Engineer: The target is peptide methionine sulfoxide reductase MsrA: MARTEHATFAGGCFWCMVHPFDEIPGVLQVTSGYTGGQVPHPTYEEVCQQDTGHREAVDIVFDPDQVSYETLLDIYWRQIDPLDPGGQFADRGPSYRTAIFYHSEAQRQAAEASKTRIQAKFHGPIATEILPAAPFYPAETYHQDYYRKNPVHYQRYRIGSGREQFLRQHWAD

The starting minibinder is: MSVVEEVLDRFARGNVSGAFHYVGMMIESITEEEFEELAERLRRLFGESQAEAVEELIEATREALAEQ

Co-folded model of the target and the binder:
Amino acid sequence: MARTEHATFAGGCFWCMVHPFDEIPGVLQVTSGYTGGQVPHPTYEEVCQQDTGHREAVDIVFDPDQVSYETLLDIYWRQIDPLDPGGQFADRGPSYRTAIFYHSEAQRQAAEASKTRIQAKFHGPIATEILPAAPFYPAETYHQDYYRKNPVHYQRYRIGSGREQFLRQHWAD
Amino acid sequence: MSVVEEVLDRFARGNVSGAFHYVGMMIESITEEEFEELAERLRRLFGESQAEAVEELIEATREALAEQ
Repeated sequence: MARTEHATFAGGCFWCMVHPFDEIPGVLQVTSGYTGGQVPHPTYEEVCQQDTGHREAVDIVFDPDQVSYETLLDIYWRQIDPLDPGGQFADRGPSYRTAIFYHSEAQRQAAEASKTRIQAKFHGPIATEILPAAPFYPAETYHQDYYRKNPVHYQRYRIGSGREQFLRQHWAD
Repeated sequence: MSVVEEVLDRFARGNVSGAFHYVGMMIESITEEEFEELAERLRRLFGESQAEAVEELIEATREALAEQ
């Protein structure tokens, strides 16, 4: 049996956090869900009320012999606005704040090192938090793999939210 | 609340992904009259502050209605 690890990342709307992770060799599964809060088994609408403590996130199951946690971290930072303490793009509130949820001390150390490297590239404090893993609750089936199932609606959301423009501007250089 | 009011509430709260989600869930029940009301009110209330999100949601809704 291949060894597997989990990586858990919050980066705003979890529709946007599945790709490109789900197409990386060594990534076995990407699940959209909720984590970091105290309410067990929350619904999408409960989390959207911004009072559960949960963040929208993805849980990534990967084979560390095929792709490193550090590679996944590098991809993660390229998907978000790391300076935003209040949400991500057009989505405001605690459930849209960025975080890395570590599953081991090794992951914590790698996440901290990656944050230090990213800090050198930005003027202003990185708002992304590094937190211990908490129970992860998969989102409703409707939300899983949304970008594949609803590509036109997803693309409209991604453009309308401002995420696409931000990422193009920052990583086109 | 009506479909229109549910979408507008999400925009007012800064929950644009929730607005796109809600339209997607409710598309089979949105009438053409409701769509026209939604578009008019989104532009009037949020067209200056969130212009791109407003126009992309209107287009997403129009495309989804055309597929029915």

Analyst: All structures and outcomes here come from computational predictions of the interface, not from measurements.

Engineer: The first trial gives the binder histidine in place of Asn15, asparagine in place of Ser17, leucine in place of Phe20 and methionine in place of Glu59. On the target, Asn15 hydrogen-bonds to Tyr96, Ser17 to Asp91 and Tyr96, Phe20 lies against Trp15, His153, Arg156 and Tyr157, and Glu59 touches Arg156.

Analyst: Predicted affinity is far lower, and no reliable complex emerges. Losing the broad phenylalanine ring may matter, but the edits cannot be separated.

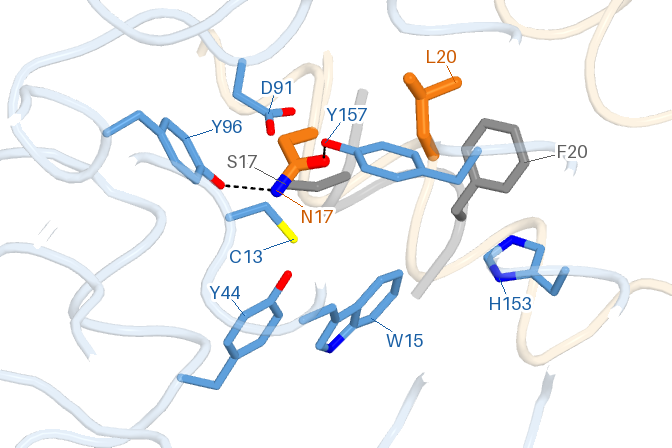
Asparagine in place of Ser17 and leucine in place of Phe20, with old side chains gray, new ones orange and target residues, including Trp15 and Asp91, blue. Dashes in these pictures mark polar contacts in a single prediction; the description keeps to bonds found in a majority of the models.

Engineer: What about just methionine in place of Asn15, the loop residue bonded to target Tyr96?

Analyst: That is predicted to strengthen binding and becomes the incumbent. Methionine gives up the hydrogen bond but reaches target Cys48, and this nonpolar contact probably helps.

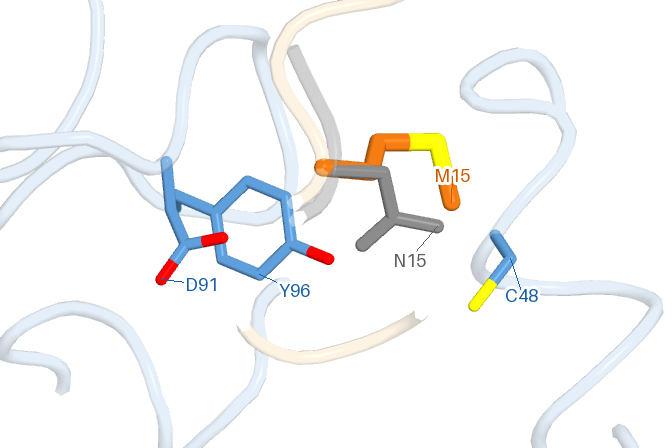
Methionine in place of Asn15, with target Cys48, Asp91 and Tyr96.

Engineer: Next is histidine in place of Gly24, in binder helix 2, which only grazes target Tyr142 and His153.

Analyst: Predicted affinity is higher, so the edit stays. Histidine hydrogen-bonds to target Tyr142 and Tyr146 and rests against Tyr146, Asn150 and His153. Its polar ring apparently fills space that glycine leaves empty.

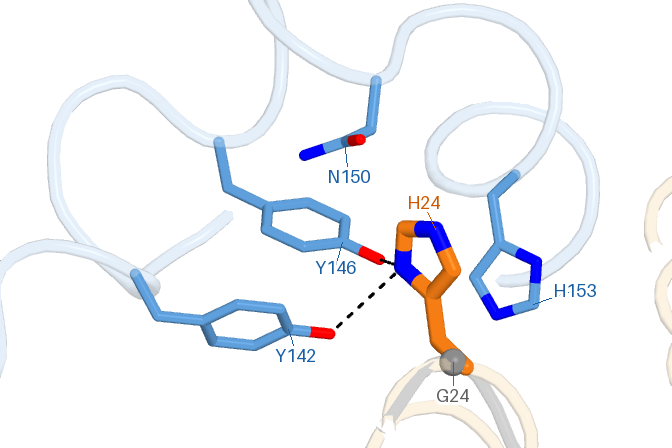
Histidine in place of Gly24, with target Tyr142, Tyr146, Asn150 and His153.

Engineer: Now take aspartate in place of Met15, phenylalanine in place of His21, glutamine in place of Met25 and glutamine in place of Glu56. On the target, Met15 touches Cys48 and Tyr96, His21 sits among Trp15, Tyr44, Tyr142 and His143, Met25 brushes Tyr142, and Glu56 salt-bridges to Arg156.

Analyst: Together they are predicted to strengthen binding, and all join the incumbent. Phe21 keeps the same aromatic neighbors, Gln25 makes little contact, and Gln56 hydrogen-bonds to target Arg156. Asp15 bonds to target Tyr96 but sits near the like-charged Asp91, to which binder Ser17 loses its side-chain bond. Phenylalanine may suit its aromatic pocket, though no edit can be credited individually.

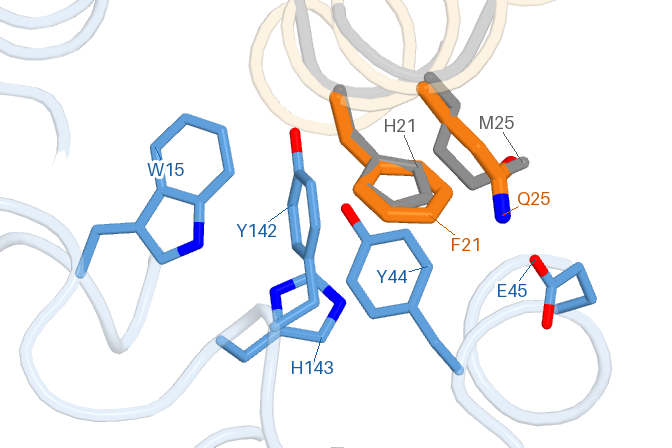
Phenylalanine in place of His21 and glutamine in place of Met25, with target Trp15, Tyr44, Tyr142 and His143.

Engineer: And serine in place of Glu63, which forms a salt bridge from binder helix 4 to target Arg156?

Analyst: Predicted affinity is about the same, so the incumbent stands. Serine hardly reaches the arginine, suggesting the bridge contributes little.

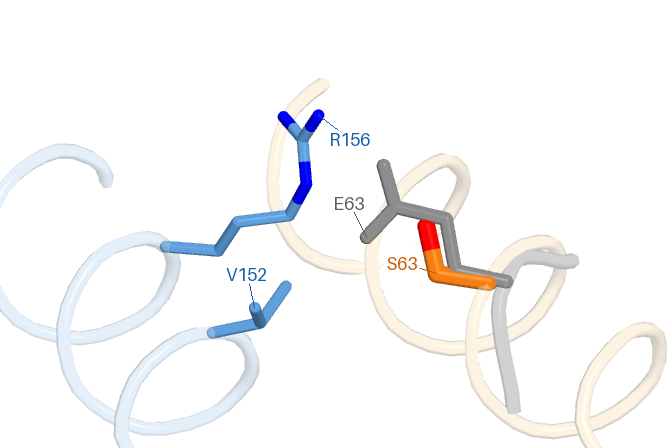
Serine in place of Glu63, with target Val152 and Arg156.

Engineer: How about alanine in place of Ser17? The serine nestles against target Cys13, Tyr96 and Tyr157, its backbone bonded to Asp91.

Analyst: No real change is predicted, and serine stays. Alanine keeps those contacts, so the hydroxyl seems dispensable.

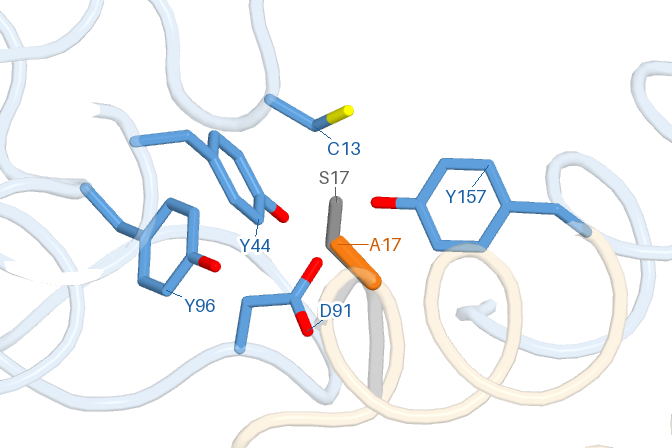
Alanine in place of Ser17, with target Cys13, Asp91, Tyr96 and Tyr157.

Engineer: Consider threonine in place of Val16, methionine in place of Ser17, leucine in place of Phe20 and leucine in place of Gln56. Val16 touches target Ala90 and Tyr157, Ser17 and Phe20 also meet Tyr157, and Gln56 bonds to Arg156.

Analyst: This set is predicted to weaken binding greatly. Met17 reaches further, to target Phe14, Trp15 and Tyr44, but Thr16 loses Tyr157, Leu20 keeps only Tyr157, and Leu56 cannot hydrogen-bond to Arg156. Binder His24 also loses target Tyr146 and Asn150. Helix 2 may sit differently, though the responsible edit is unclear.

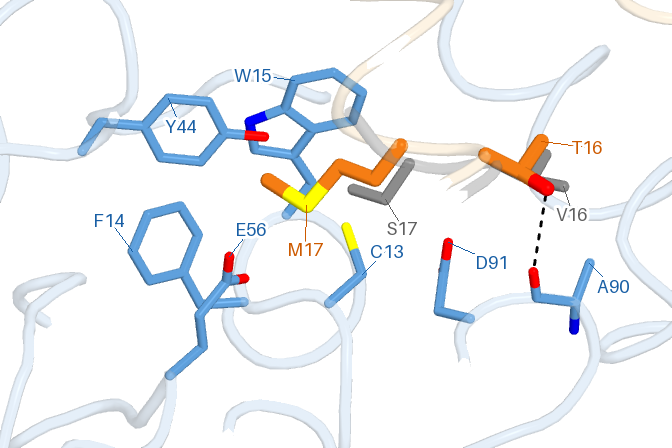
Methionine in place of Ser17 and threonine in place of Val16, with target Cys13, Trp15, Ala90 and Asp91.

Engineer: What of valine in place of His24, whose ring bonds to target Tyr142 and Tyr146?

Analyst: Predicted affinity is much lower, with no dependable binding pose. Valine cannot make those bonds. Since glycine is tolerated here, its branched shape may also fit poorly.

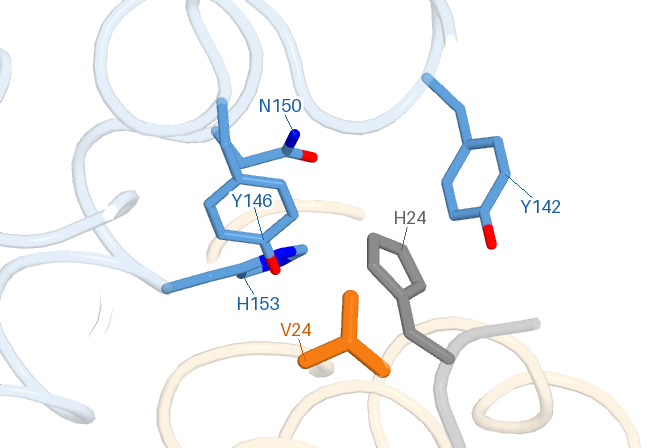
Valine in place of His24, with target Tyr142, Tyr146, Asn150 and His153.

Engineer: Next comes lysine in place of Glu59, which leans on target Arg156.

Analyst: The incumbent remains, as predicted affinity is essentially unchanged. Lysine keeps the contact despite the like charge, perhaps because its flexible tip can turn away.

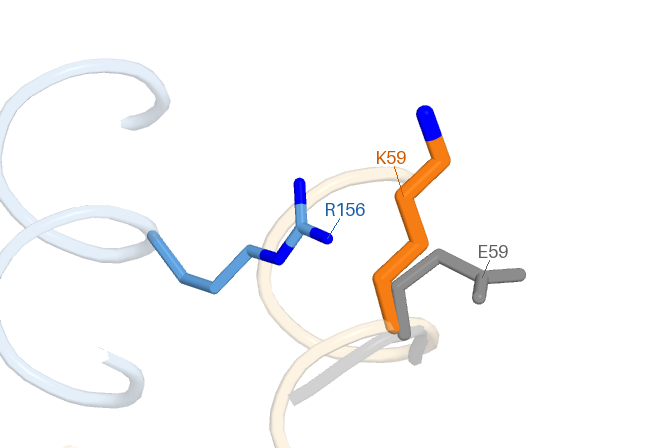
Lysine in place of Glu59, with target Arg156.

Engineer: And arginine in place of Glu59, beside that same target Arg156?

Analyst: It is predicted to weaken binding sharply. Arginine brings a like charge close and loses the packing. Given the lysine result, charge alone cannot explain this, and the bulkier tip may be harder to accommodate.

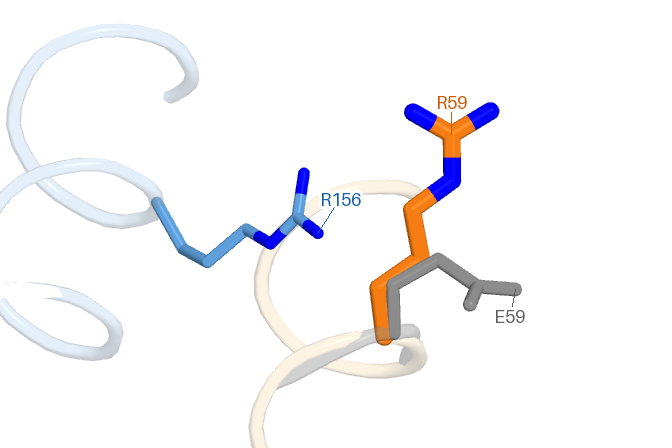
Arginine in place of Glu59, with target Arg156.

Engineer: Another trial combines glutamate in place of Arg13, proline in place of Gly14, phenylalanine in place of His24 and leucine in place of Ala60. On the target, Arg13 and Gly14 bond to the backbones of Cys48 and Arg92 respectively, His24 bonds to Tyr142 and Tyr146, and Ala60 touches Arg156.

Analyst: Predicted affinity is far lower, and the binder finds no credible placement. Proline restricts the backbone and phenylalanine lacks histidine's bonding nitrogens, but any of these edits could be responsible.

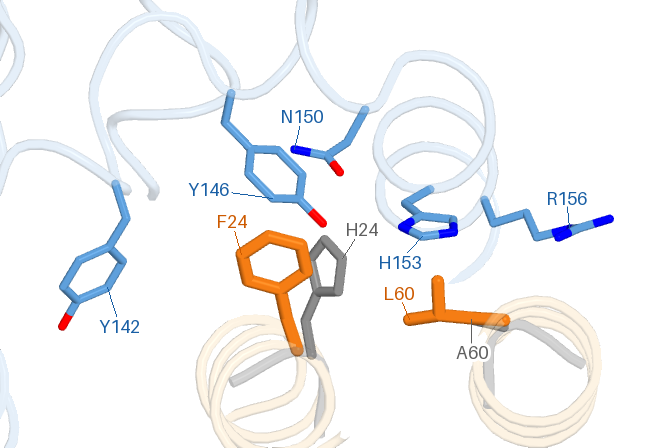
Phenylalanine in place of His24 and leucine in place of Ala60, with target Tyr142, Tyr146 and Arg156.

Engineer: Suppose we put glutamate in place of Val16, which contacts target Ala90 and Tyr157 and bonds through its backbone to Asp91.

Analyst: That is predicted to weaken binding substantially, even though binder Ser17 regains its side-chain bond to target Asp91. Glutamate loses the Tyr157 contact, so this spot likely prefers a nonpolar group.

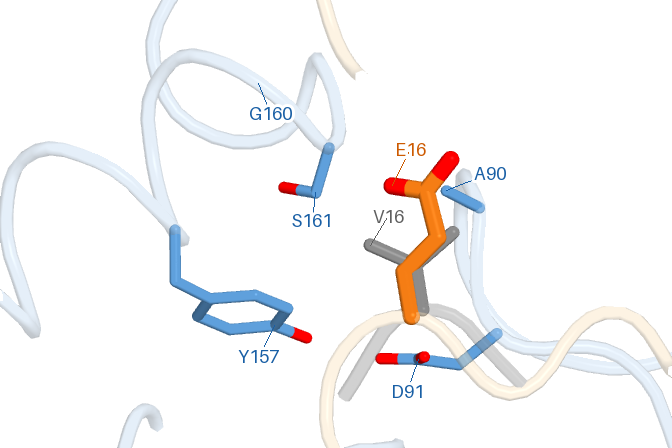
Glutamate in place of Val16, with target Ala90, Asp91 and Tyr157.

Engineer: What does asparagine in place of Ser17 do alone, where serine meets target Cys13, Tyr96 and Tyr157?

Analyst: Predicted affinity holds about level, and serine is retained. Asparagine keeps those contacts and adds a hydrogen bond to target Tyr44, without evident benefit.

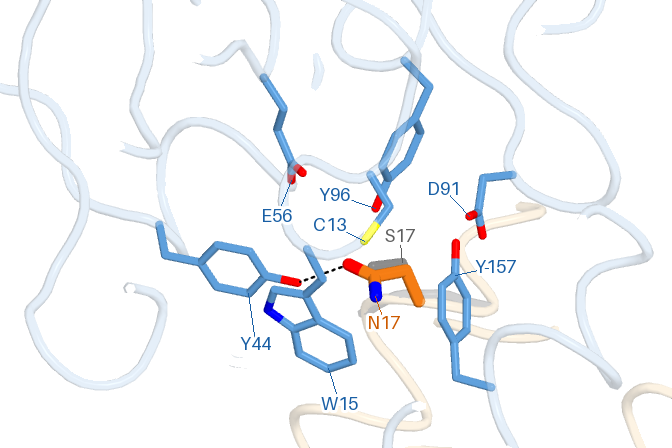
Asparagine in place of Ser17, with target Cys13, Tyr44, Tyr96 and Tyr157.

Engineer: Take histidine in place of Phe21, valine in place of His24, leucine in place of Ala53 and glutamine in place of Thr61. Phe21 and His24 both meet target Tyr142, Ala53 makes a backbone bond with Gly160, and Thr61 has no consistent partner.

Analyst: Binding is predicted to weaken severely, with no trustworthy complex. Val24 does that alone, so this says little about the other edits.

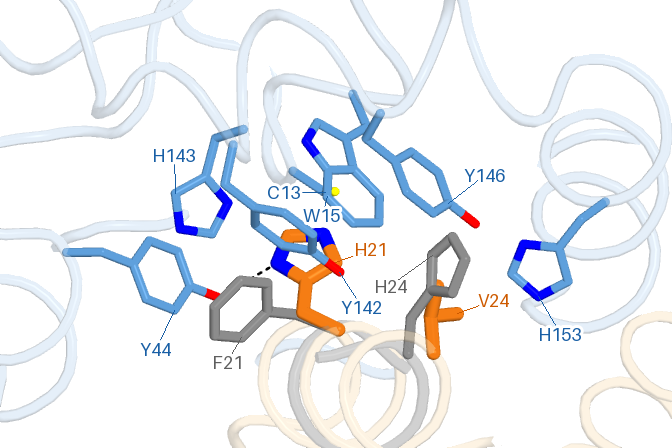
Histidine in place of Phe21 and valine in place of His24, with target Trp15, Tyr44, Tyr142 and Tyr146.

Engineer: And asparagine in place of Asp15, which bonds to target Tyr96 near the negative Asp91?

Analyst: Predicted affinity is similar, so aspartate stays. Asparagine keeps the Tyr96 bond, and binder Ser17 recovers its side-chain bond to Asp91. The charge proximity evidently costs little overall.

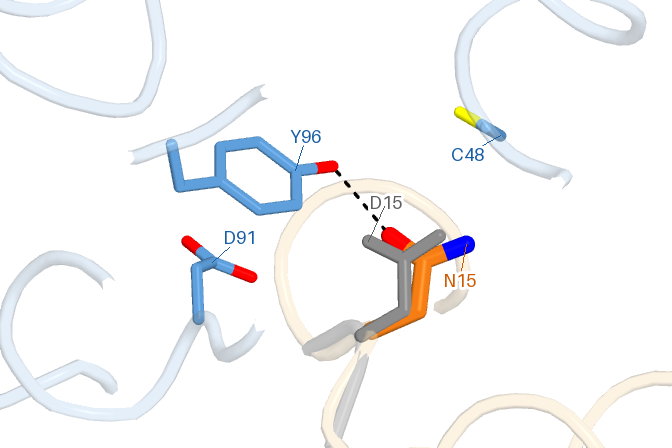
Asparagine in place of Asp15, with target Cys48, Asp91 and Tyr96.

Engineer: Now consider histidine in place of Gly14, asparagine in place of Ser17, phenylalanine in place of Ala53 and lysine in place of Glu63. On the target, Gly14, Ser17 and Ala53 make backbone bonds to Arg92, Asp91 and Gly160 respectively, and Glu63 pairs with Arg156.

Analyst: Predicted affinity is much lower. His14 keeps its bond, but Phe53 loses its own and Lys63 has no stable partner. Binder Phe20 loses its packing against target His153, and binder Glu52 and Gln56 leave Ile159. Asn17 alone is neutral, so bulk at position 53 may displace helix 4, though that is not isolated.

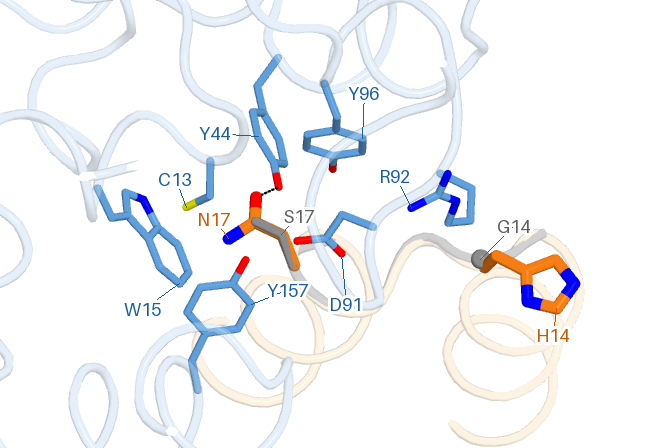
Asparagine in place of Ser17 and histidine in place of Gly14, with target Tyr44, Asp91 and Arg92.

Engineer: Which design is best overall?

Analyst: The incumbent from the fourth trial, carrying Asp15, Phe21, His24, Gln25 and Gln56. Its predicted affinity is far higher than at the start, and its modelled interface is confident: MSVVEEVLDRFARGDVSGAFFYVHQMIESITEEEFEELAERLRRLFGESQAEAVEQLIEATREALAEQ

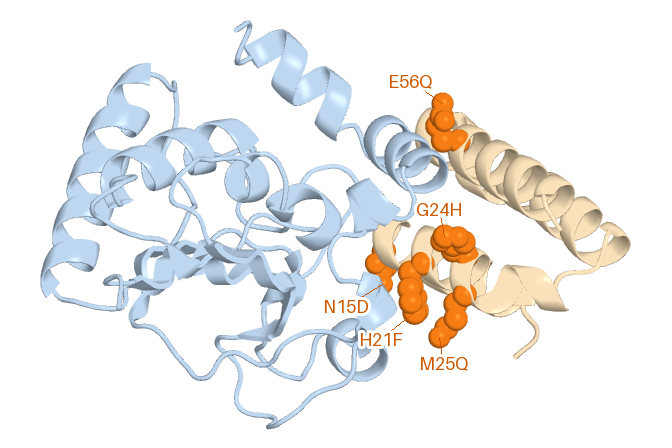
The whole final complex, with the target pale blue, the binder pale orange and side chains that differ from the start as orange spheres.

Engineer: What does this target want from a binder?

Analyst: The predictions favor an interface centered on helix 2, with nonpolar valine at 16 against target Tyr157 and histidine at 24 bonding to target Tyr142 and Tyr146. Aromatic rings at 20 and 21 around target Trp15 also look suitable, though neither is tested alone. Binder position 17 accepts serine, alanine or asparagine, position 15 tolerates several side chains, and the salt bridge at 63 seems optional.

They disfavor glutamate at 16, valine at 24 and arginine at 59. More tentatively, they favor keeping Gly14 and Ala53 small, preserving the backbone bonds to target Arg92 and Gly160.